Antibody Recognition of the Ribosomal Protein bL21: A Study in Single Substitutions

Target, large ribosomal subunit protein bL21: MFAVIEANGKQIRVQEGDVLRLDRVTGGADQEVVFDRVLFAHDGNDFLAGSPLVQNATVTARILRQAKGRKVMVFHYKPKKRIRKRYGHRQPVTELRIEKIALS

Starting antibody Fv (H: heavy chain, L: light chain, each numbered sequentially from its first residue): VH: QVQLVESGGGSVQPGRSLRLSCEASGFTTNYGTMHWVRQPPGKGLEWVSSIRSSRDSTAYADSVKGRFTISRDNARNSLYLQMNSLRLEDTAFYYCAKQVITVSPEGKIDIYWGQGTLVTVSS VL: QSVLTQPPSASGTPGQRVTISCSGSSSNTDELFVYWYQQLPGTAPKLLIYRDNNRASGVPDRFSGSRSGTSASLAISGLRSEDEADYYCAASDASNSLYHVFGTGTKVTVL

In silico complex, binder last:
């Protein structure tokens, strides 16, 4: 059983137990969140294709932690004072575990 | 449709105990933070206790700490409140509430409430 | 335990704007979020606003929330007779959402 969800503008194939890293998702550690935009699913027997969404399908995940992601290199340029030292700005990242794919 | 149904309310004398239950149905997930909130008749809302799906994360209002114990059964989607050493000021409607966080493009929080169960403490 | 203070009552005529204040003693604004609830007579509370200024599902846009420091406000524009209810603010911890406090409540009367 798997599903393809739409989250943060991306299509992501998921199975129960998968760990995802997404751009900031509202919530604290150990809280569950629901993905209600399921584009495609396979229940083990049949494919369910959305038009655009699979009806009555949801994916539940648990927030493992709120973290900072990869550093985003910020390059400041000024005509007379070229800044040669790069410094990172980390984007908020939420790590989640997929707990349940519910297909009605 | 989602539903929360409280039970176990009743009339008891001070110093006695009651156990409240809340059964959740129709939810797509058995997880999510759950709460007990009380309201004395004709008065305002008072938060009582909260519990996360993880069994170790609980919180209590100072007025009930040490006397009340919140617990849950995630497999049954049930919430409980063990109320010991009941006092006159514990007389209230007790509501069960459940928070659901949705990640879809807008990101939103919904909080669902039951209809409440009445606890009366009187001598 | 902390208390969020609200005016005990507010009133307006149909079509007017009513504003309800909510103020607390907390100084750490980055760690708390404000929620607003409507309670119609004889019913359970209903969420109107979550996390300061976001409307809950199915809530008309004439309800709006705002926050400045330790103060929050609910505004009801285009007041209607069905808005006659009790309104509660609440605060919860932004990081774990386990600890909560309700405001004292405001009874809104439509004249």
């Amino acid at each position: 059983m798997f599903a393809v969800i739409e989250a943060n503008g991306k299509q992501i194939r998921v199975q129960e137990g998968d760990v995802l890293r997404l751009d900031r998702v509202t919530g604290g550690a150990d809280q569950e969140v629901v993905f209600d935009r399921v584009l495609f699913a396979h229940d083990g027997n049949d494919f369910l294709a959305g038009s655009p969404l699979v009806q009555n399908a949801t994916v539940t995940a648990r927030i493992l932690r709120q973290a900072k992601g990869r550093k985003v290199m910020v390059f400041h340029y000024k005509p007379k004072k070229r800044i040669r030292k790069r410094y990172g700005h980390r984007q908020p990242v939420t790590e989640l575990r997929i707990e349940k794919i519910a297909l009605s | 449709q989602v539903q929360l149904v409280e039970s176990g309310g009743g009339s008891v004398q001070p110093g006695r105990s009651l156990r409240l239950s809340c059964e959740a149905s129709g939810f797509t997930t058995n997880y999510g933070t759950m709460h007990w909130v009380r309201q004395p008749p004709g008065k305002g809302l008072e938060w009582v206790s909260s519990i996360r799906s993880s069994r170790d994360s609980t919180a209590y209002a100072d007025s009930v700490k040490g006397r009340f114990t919140i617990s849950r059964d995630n497999a049954r989607n049930s919430l409980y409140l063990q109320m010991n050493s009941l006092r006159l000021e514990d007389t209230a409607f007790y509501y069960c509430a459940k928070q659901v966080i949705t990640v879809s493009p807008e990101g939103k929080i919904d909080i669902y409430w039951g209809q409440g169960t009445l606890v009366t403490v009187s001598s | 335990q902390s208390v969020l203070t609200q005016p005990p009552s507010a009133s307006g005529t149909p079509g007017q704007r009513v504003t309800i204040s909510c103020s607390g003693s907390s100084s750490n604004t980055d760690e708390l979020f404000v929620y607003w609830y409507q309670q119609l007579p004889g019913t359970a509370p209903k969420l109107l606003i979550y996390r300061d200024n976001n409307r809950a599902s199915g809530v008309p846009d004439r309800f709006s929330g705002s926050r400045s420091g330790t103060s929050a406000s609910l505004a009801i524009s285009g007041l209607r007779s069905e808005d006659e209810a009790d309104y509660y603010c609440a605060a919860s911890d932004a990081s774990n959402s386990l600890y909560h406090v309700f405001g004292t409540g405001t009874k809104v009367t439509v004249l």

No binding was measured here; the structures and every effect on affinity come from computation alone.

1. H:Tyr31 to Arg. The predicted call against the baseline, here the starting antibody, was far worse. H:Tyr31 lay in the first heavy-chain CDR, where its ring packed against target residues Glu32 and Glu99. With arginine in its place, the model could not settle on a reliable placement of the antibody, so no new contacts can be described. Two acidic neighbors might seem to invite a positive charge, but the loss of the aromatic surface probably cost more. The baseline was unchanged.

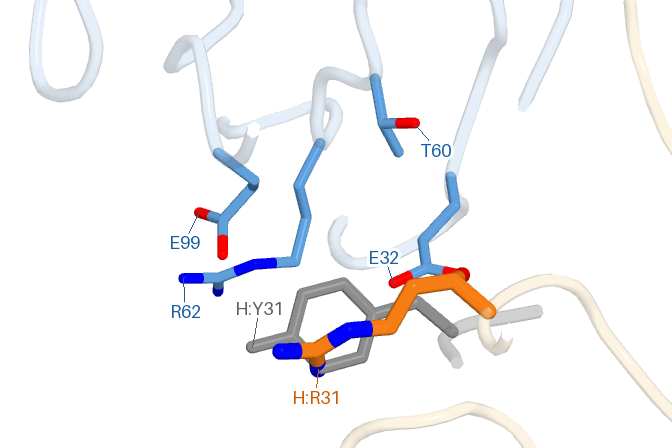
H:Tyr31 to Arg, old side chain gray and new one orange, with target residues Glu32, Thr60, Arg62 and Glu99 in blue. Throughout, dashed lines are the polar contacts of just the one model drawn; some don't hold up in repeat predictions, and the text doesn't count them.

2. H:Gly32 to His. With the baseline as the point of comparison, the predicted binding outcome for this substitution was a loss. H:Gly32, next along the same CDR, had no side chain to offer; its backbone made a hydrogen bond to target Glu32. The histidine mutant gave no dependable pose, so the fate of that bond is unknown. A likely reason is bulk, since an imidazole ring had to fit where there had been only hydrogen. The glycine was kept.

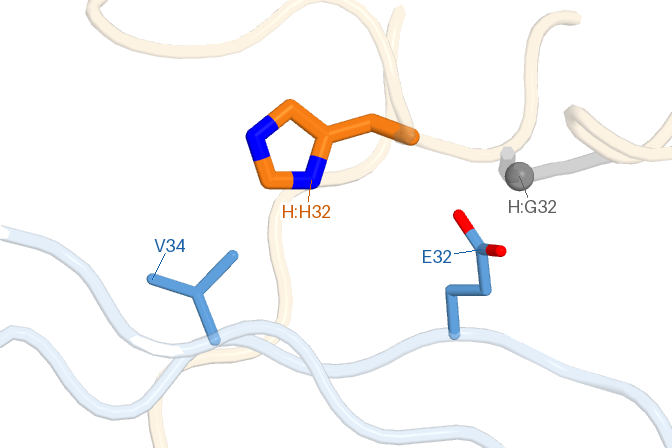
H:Gly32 to His, shown with target residues Glu32 and Val34.

3. H:Val103 to Thr. In the presence of this substitution, predicted binding to the target appeared greatly diminished. H:Val103 sat in the third heavy-chain CDR, packed against target Val25, Val33 and Phe35, while its backbone paired with that of target Val34. The threonine mutant yielded no trustworthy pose. Threonine is close to valine in size but carries a hydroxyl, so the penalty probably reflects a polar group placed in a greasy pocket. The baseline still stood.

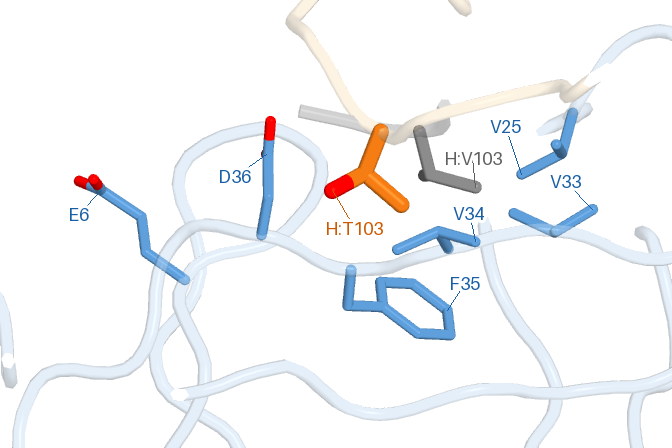
H:Val103 to Thr, shown with target residues Glu6, Val25, Val33, Val34, Phe35 and Asp36.

4. H:Ile101 to Val. The model estimated that this substitution boosted binding, and the mutant became the new baseline. In the same CDR, H:Ile101 had packed on target Gln31 and Val33 and paired through its backbone with target Val34. The shorter valine kept the Val33 packing and the backbone pairing but gave up Gln31. Elsewhere, the backbone of H:Thr28 gained a hydrogen bond to target Thr58, while H:Ser104 lost its hydrogen bond to target Asp36 and its packing on Arg37. This balance of contacts does not explain the predicted gain.

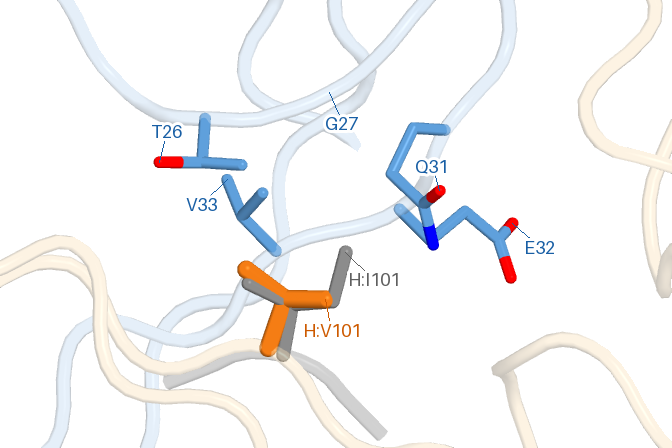
H:Ile101 to Val, shown with target residues Thr26, Gly27, Gln31, Glu32 and Val33.

5. H:Gly107 to Glu. What this substitution did to the binder, by prediction, was raise its affinity, and it was carried forward. H:Gly107, late in the third heavy-chain CDR, had only grazed target Thr26. The glutamate packed on target Val25 and Thr26 and formed hydrogen bonds to both the side chain and the backbone of Thr26. The antibody also shifted on the target: H:Val103 exchanged Val25 and Val33 for Ala7, H:Ser104 regained its hydrogen bond to Asp36, H:Pro105 packed on Glu6, and the H:Thr28 bond to Thr58 was lost. The gain plausibly came from a polar side chain long enough to engage Thr26, though the shift may have contributed.

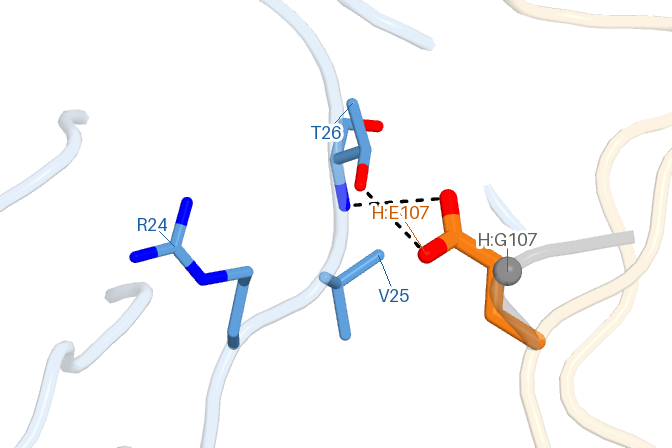
H:Gly107 to Glu, shown with target residues Arg24, Val25 and Thr26.

6. H:Pro105 to Gln. The predicted call was no real difference from the baseline. H:Pro105 had packed on target Glu6 and Arg37, with its backbone paired to that of target Asn8. Glutamine replaced these with a hydrogen bond to Glu6, while the backbone pairing to Asn8 passed to the neighboring H:Ser104. H:Val103 returned to Val25 and Val33 but left Ala7, and H:Ser104 lost Asp36. Gains and losses seem to have roughly cancelled. The proline remained.

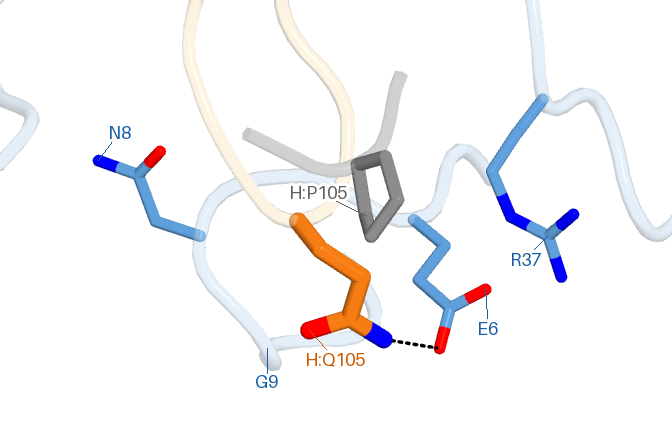
H:Pro105 to Gln, shown with target residues Glu6, Asn8, Gly9 and Arg37.

7. L:Leu32 to Lys. The binding outcome for this substitution, measured against the baseline, was a predicted loss. L:Leu32 belonged to the first light-chain CDR and had no steady contact with the target; neither did the lysine that replaced it. The contacts therefore offer no explanation. The leucine was retained.

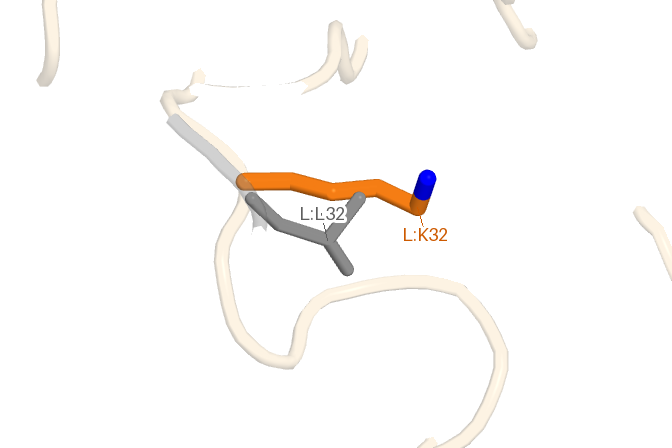
L:Leu32 to Lys, with no target residue close enough to be drawn.

8. H:Thr28 to Lys. In the presence of this substitution, predicted binding appeared essentially unaffected. H:Thr28, at the start of the first heavy-chain CDR, had only light contact with target Thr58. The longer lysine packed on that residue, and H:Arg52 came to pack on target Glu32. Neither addition moved the prediction noticeably, which suggests that extra contact at this edge was worth little. The baseline kept its threonine.

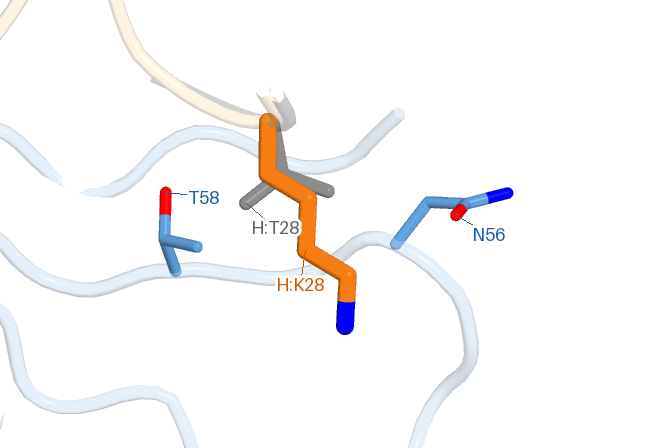
H:Thr28 to Lys, shown with target residues Asn56 and Thr58.

9. H:Tyr31 to Phe. The model estimated that this substitution boosted binding, and it defined the next baseline. By this stage H:Tyr31 packed on target Glu32, Thr60 and Glu99 and also made a hydrogen bond to Glu99. Phenylalanine gave up that bond but kept all three packing contacts and added Ala61 and Arg62. Around it, the backbone of H:Thr28 gained a hydrogen bond to target Lys100, and the backbones of H:Gly32 and H:Thr33 each gained one to Asp30. In exchange, H:Pro105 lost its backbone pairing with Asn8 and H:Glu107 its packing on Val25. Broader packing of a purely nonpolar ring may have outweighed the lost hydroxyl; together with the arginine result, this points to aromaticity as the feature to preserve.

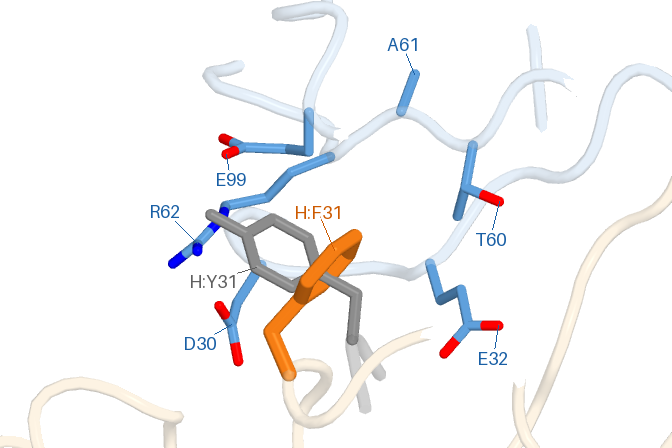
H:Tyr31 to Phe, the old binder laid onto the new pose, with target residues Asp30, Glu32, Thr60, Ala61, Arg62 and Glu99.

10. H:Val103 to Ile. What this substitution did, by prediction, was lower the binder's affinity. H:Val103 now packed on target Ala7 and Phe35, with its backbone paired to Val34. Isoleucine kept all of this and added Val25 and Val33, and H:Arg52 gained packing on Gly28 and a hydrogen bond to the backbone of Ala29. H:Thr29 also packed on Glu32. However, H:Phe31 lost Thr60 and Ala61, and H:Thr28 lost its backbone bond to Lys100. Isoleucine is nonpolar like valine, so its larger size is the likelier fault. The valine stayed.

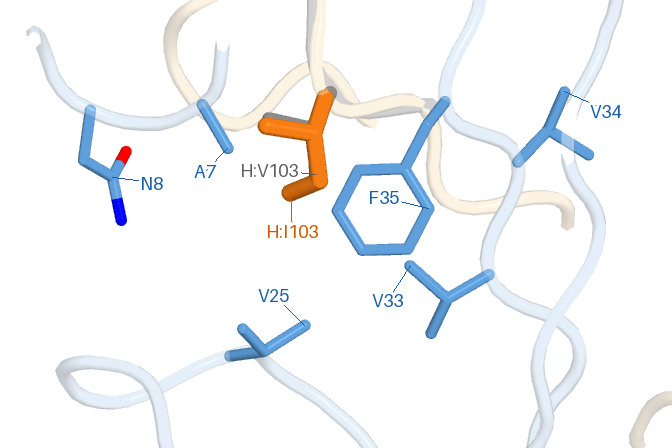
H:Val103 to Ile, shown with target residues Ala7, Asn8, Val25, Val33, Val34 and Phe35.

11. H:Gly32 to Arg. The predicted call was worse than the baseline. The glycine's backbone hydrogen bond to target Asp30 disappeared. The arginine side chain bonded to the backbones of Thr26 and Glu32 and packed on Gln31 and Glu32, and H:Pro105 recovered its backbone pairing with Asn8. Against this, H:Phe31 lost Thr60 and Ala61, and H:Thr28 lost Lys100. As with histidine, the simplest inference is that a large side chain is poorly accommodated here, even one that finds partners. The baseline was not replaced.

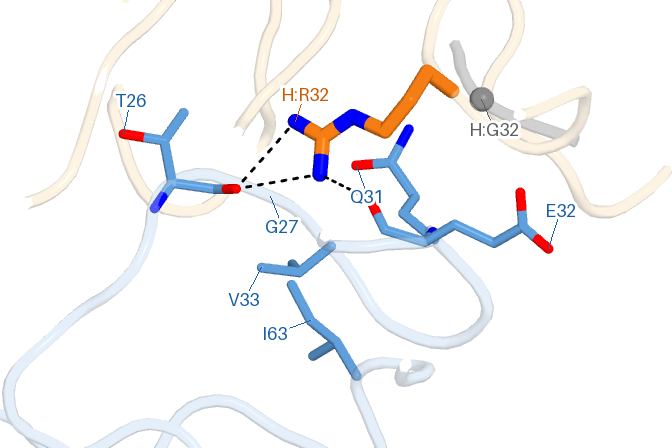
H:Gly32 to Arg, the old binder laid onto the new pose, with target residues Thr26, Gly27, Gln31, Glu32, Val33 and Ile63.

12. L:Ser97 to Met. Set beside the baseline, the binding outcome for this substitution was a predicted loss. L:Ser97, in the third light-chain CDR, had merely brushed target Gly28. Methionine packed on Thr26 and Gly27, and H:Pro105 again paired with Asn8. At the far side of the interface, H:Phe31 lost Ala61 and Glu99, and H:Thr28 lost Lys100. The new local packing may have come at the expense of those heavy-chain contacts. The serine was kept.

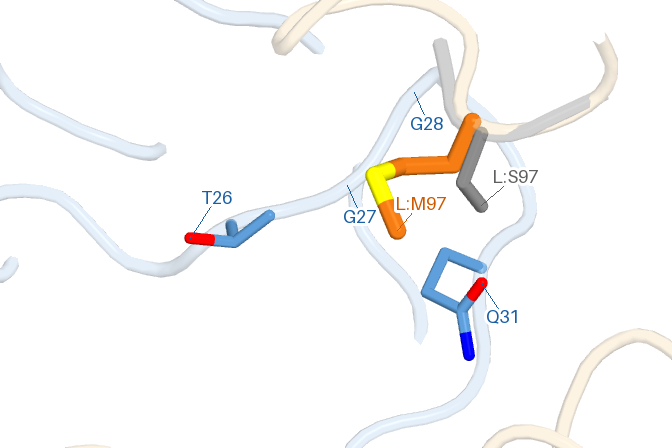
L:Ser97 to Met, the old binder laid onto the new pose, with target residues Thr26, Gly27, Gly28 and Gln31.

13. H:Val100 to Ile. In the presence of this substitution, predicted binding appeared much the same. H:Val100, in the third heavy-chain CDR, packed on target Glu32, and isoleucine did likewise, with no other change in contacts. The two side chains are both nonpolar and differ little in size, which fits the neutral result. The baseline retained valine.

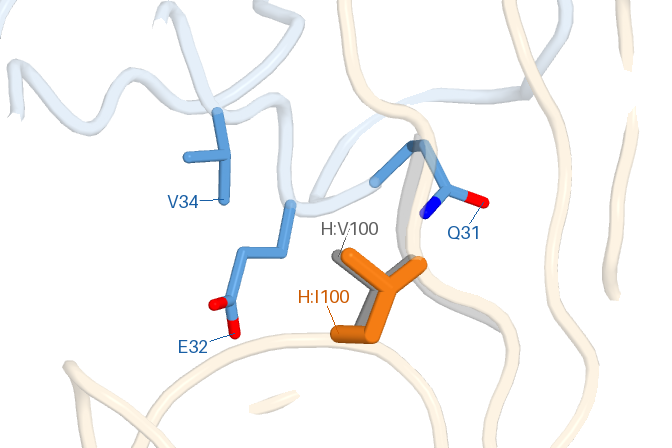
H:Val100 to Ile, shown with target residues Gln31, Glu32 and Val34.

14. H:Ser53 to Arg. The model estimated that this substitution diminished binding. H:Ser53, in the second heavy-chain CDR, had bonded to target Asp30 through both its backbone and its side chain. Arginine lost both hydrogen bonds; it packed on Asp30 and Arg62 and formed a salt bridge with Glu99, but also brought its positive charge close to that of Arg62. That repulsion may have offset the salt bridge. H:Arg52 and H:Pro105 gained contacts, while H:Phe31 lost Thr60 and Ala61 and H:Thr28 lost Lys100. The serine held its place.

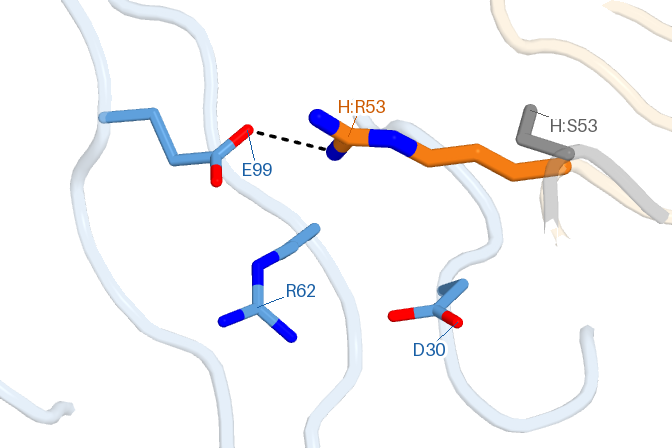
H:Ser53 to Arg, the old binder laid onto the new pose, with target residues Asp30, Arg62 and Glu99.

15. H:Ser104 to Glu. What this substitution did, by prediction, was lower affinity by a large margin. H:Ser104, in the third heavy-chain CDR, had made a hydrogen bond to target Asp36. Glutamate lost it and only skimmed Glu6, Ala7, Asn8, Asp36 and Arg37. H:Arg52, H:Ser53 and H:Ser57 gained contacts, but H:Thr28 lost Lys100 and H:Thr29 lost its bond to Glu32 and its packing on Thr60. A negative charge brought near acidic Asp36 and Glu6 is a probable cause. The baseline was unaltered.

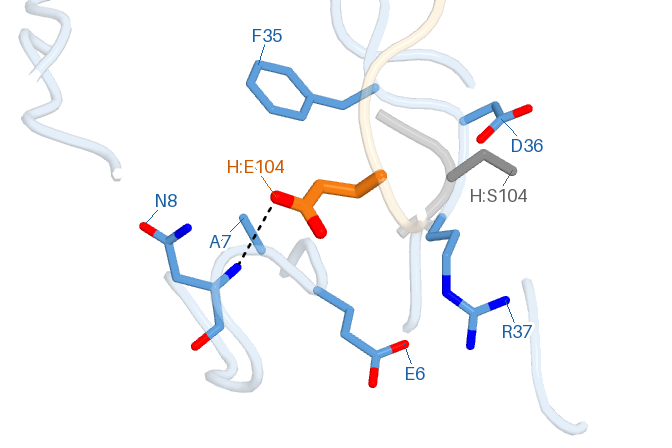
H:Ser104 to Glu, shown with target residues Glu6, Ala7, Asn8, Phe35, Asp36 and Arg37.

16. H:Thr33 to Tyr. The predicted call was worse than the baseline. H:Thr33, at the end of the first heavy-chain CDR, had offered its backbone to target Asp30. Tyrosine lost that hydrogen bond but packed on Gly28, Ala29 and Gln31 and bonded to the backbone of Ala29. H:Gly32 now met Asp30 backbone to backbone, while H:Thr28 lost Lys100 and H:Gln99 its packing on Gln31. The bulk of the new ring may have disturbed a close fit, although the contacts do not settle the matter. The threonine remained.

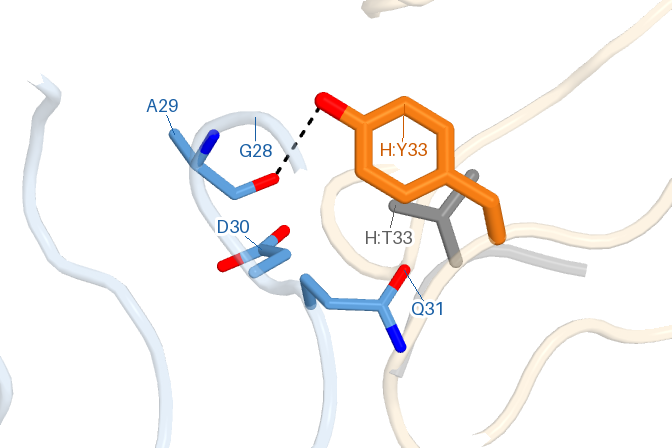
H:Thr33 to Tyr, shown with target residues Gly28, Ala29, Asp30 and Gln31.

The overall best design was therefore the mutant carrying H:Ile101 to Val, H:Gly107 to Glu and H:Tyr31 to Phe, predicted to bind far better than the starting antibody.

Final antibody Fv: VH: QVQLVESGGGSVQPGRSLRLSCEASGFTTNFGTMHWVRQPPGKGLEWVSSIRSSRDSTAYADSVKGRFTISRDNARNSLYLQMNSLRLEDTAFYYCAKQVVTVSPEEKIDIYWGQGTLVTVSS VL: QSVLTQPPSASGTPGQRVTISCSGSSSNTDELFVYWYQQLPGTAPKLLIYRDNNRASGVPDRFSGSRSGTSASLAISGLRSEDEADYYCAASDASNSLYHVFGTGTKVTVL

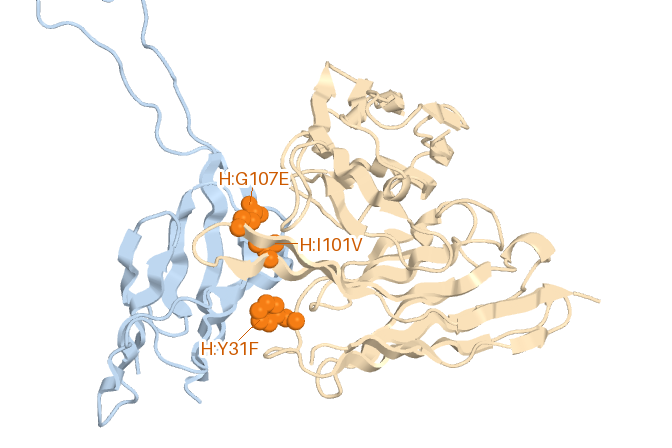
The whole final complex, target pale blue and binder pale orange, with the side chains that differ from the start as orange spheres.

What this target wants from a binder, as far as the predictions show, is a closely fitted heavy chain. In the third CDR, the backbones of H:Val101 and H:Val103 pair with the target strand around Val34. The predictions favor valine at both positions: isoleucine scored worse at each, and threonine much worse at 103. H:Val100 is more forgiving of isoleucine. At 107, a glutamate that can bond to Thr26 is favored over glycine.

In the first CDR, position 31 favors an aromatic ring, phenylalanine above tyrosine, against a surface formed by Glu32, Thr60, Ala61, Arg62 and Glu99. Position 32 favors glycine, and 33 favors threonine over tyrosine. Small serines suit positions 53 and 104, where they bond to Asp30 and Asp36. Positions 28 and 105 tolerated the single change tried at each.

The predictions advise against bulk at H:Gly32, polarity at H:Val103, added negative charge beside Asp36 and added positive charge beside Arg62. They also caution against judging a substitution by its new contacts alone: several mutants gained local contacts yet were predicted to bind less well, often as H:Phe31 or H:Thr28 lost theirs. The light chain contributes less, mainly near Thr26, and both changes tried there were unfavorable, one for no visible reason.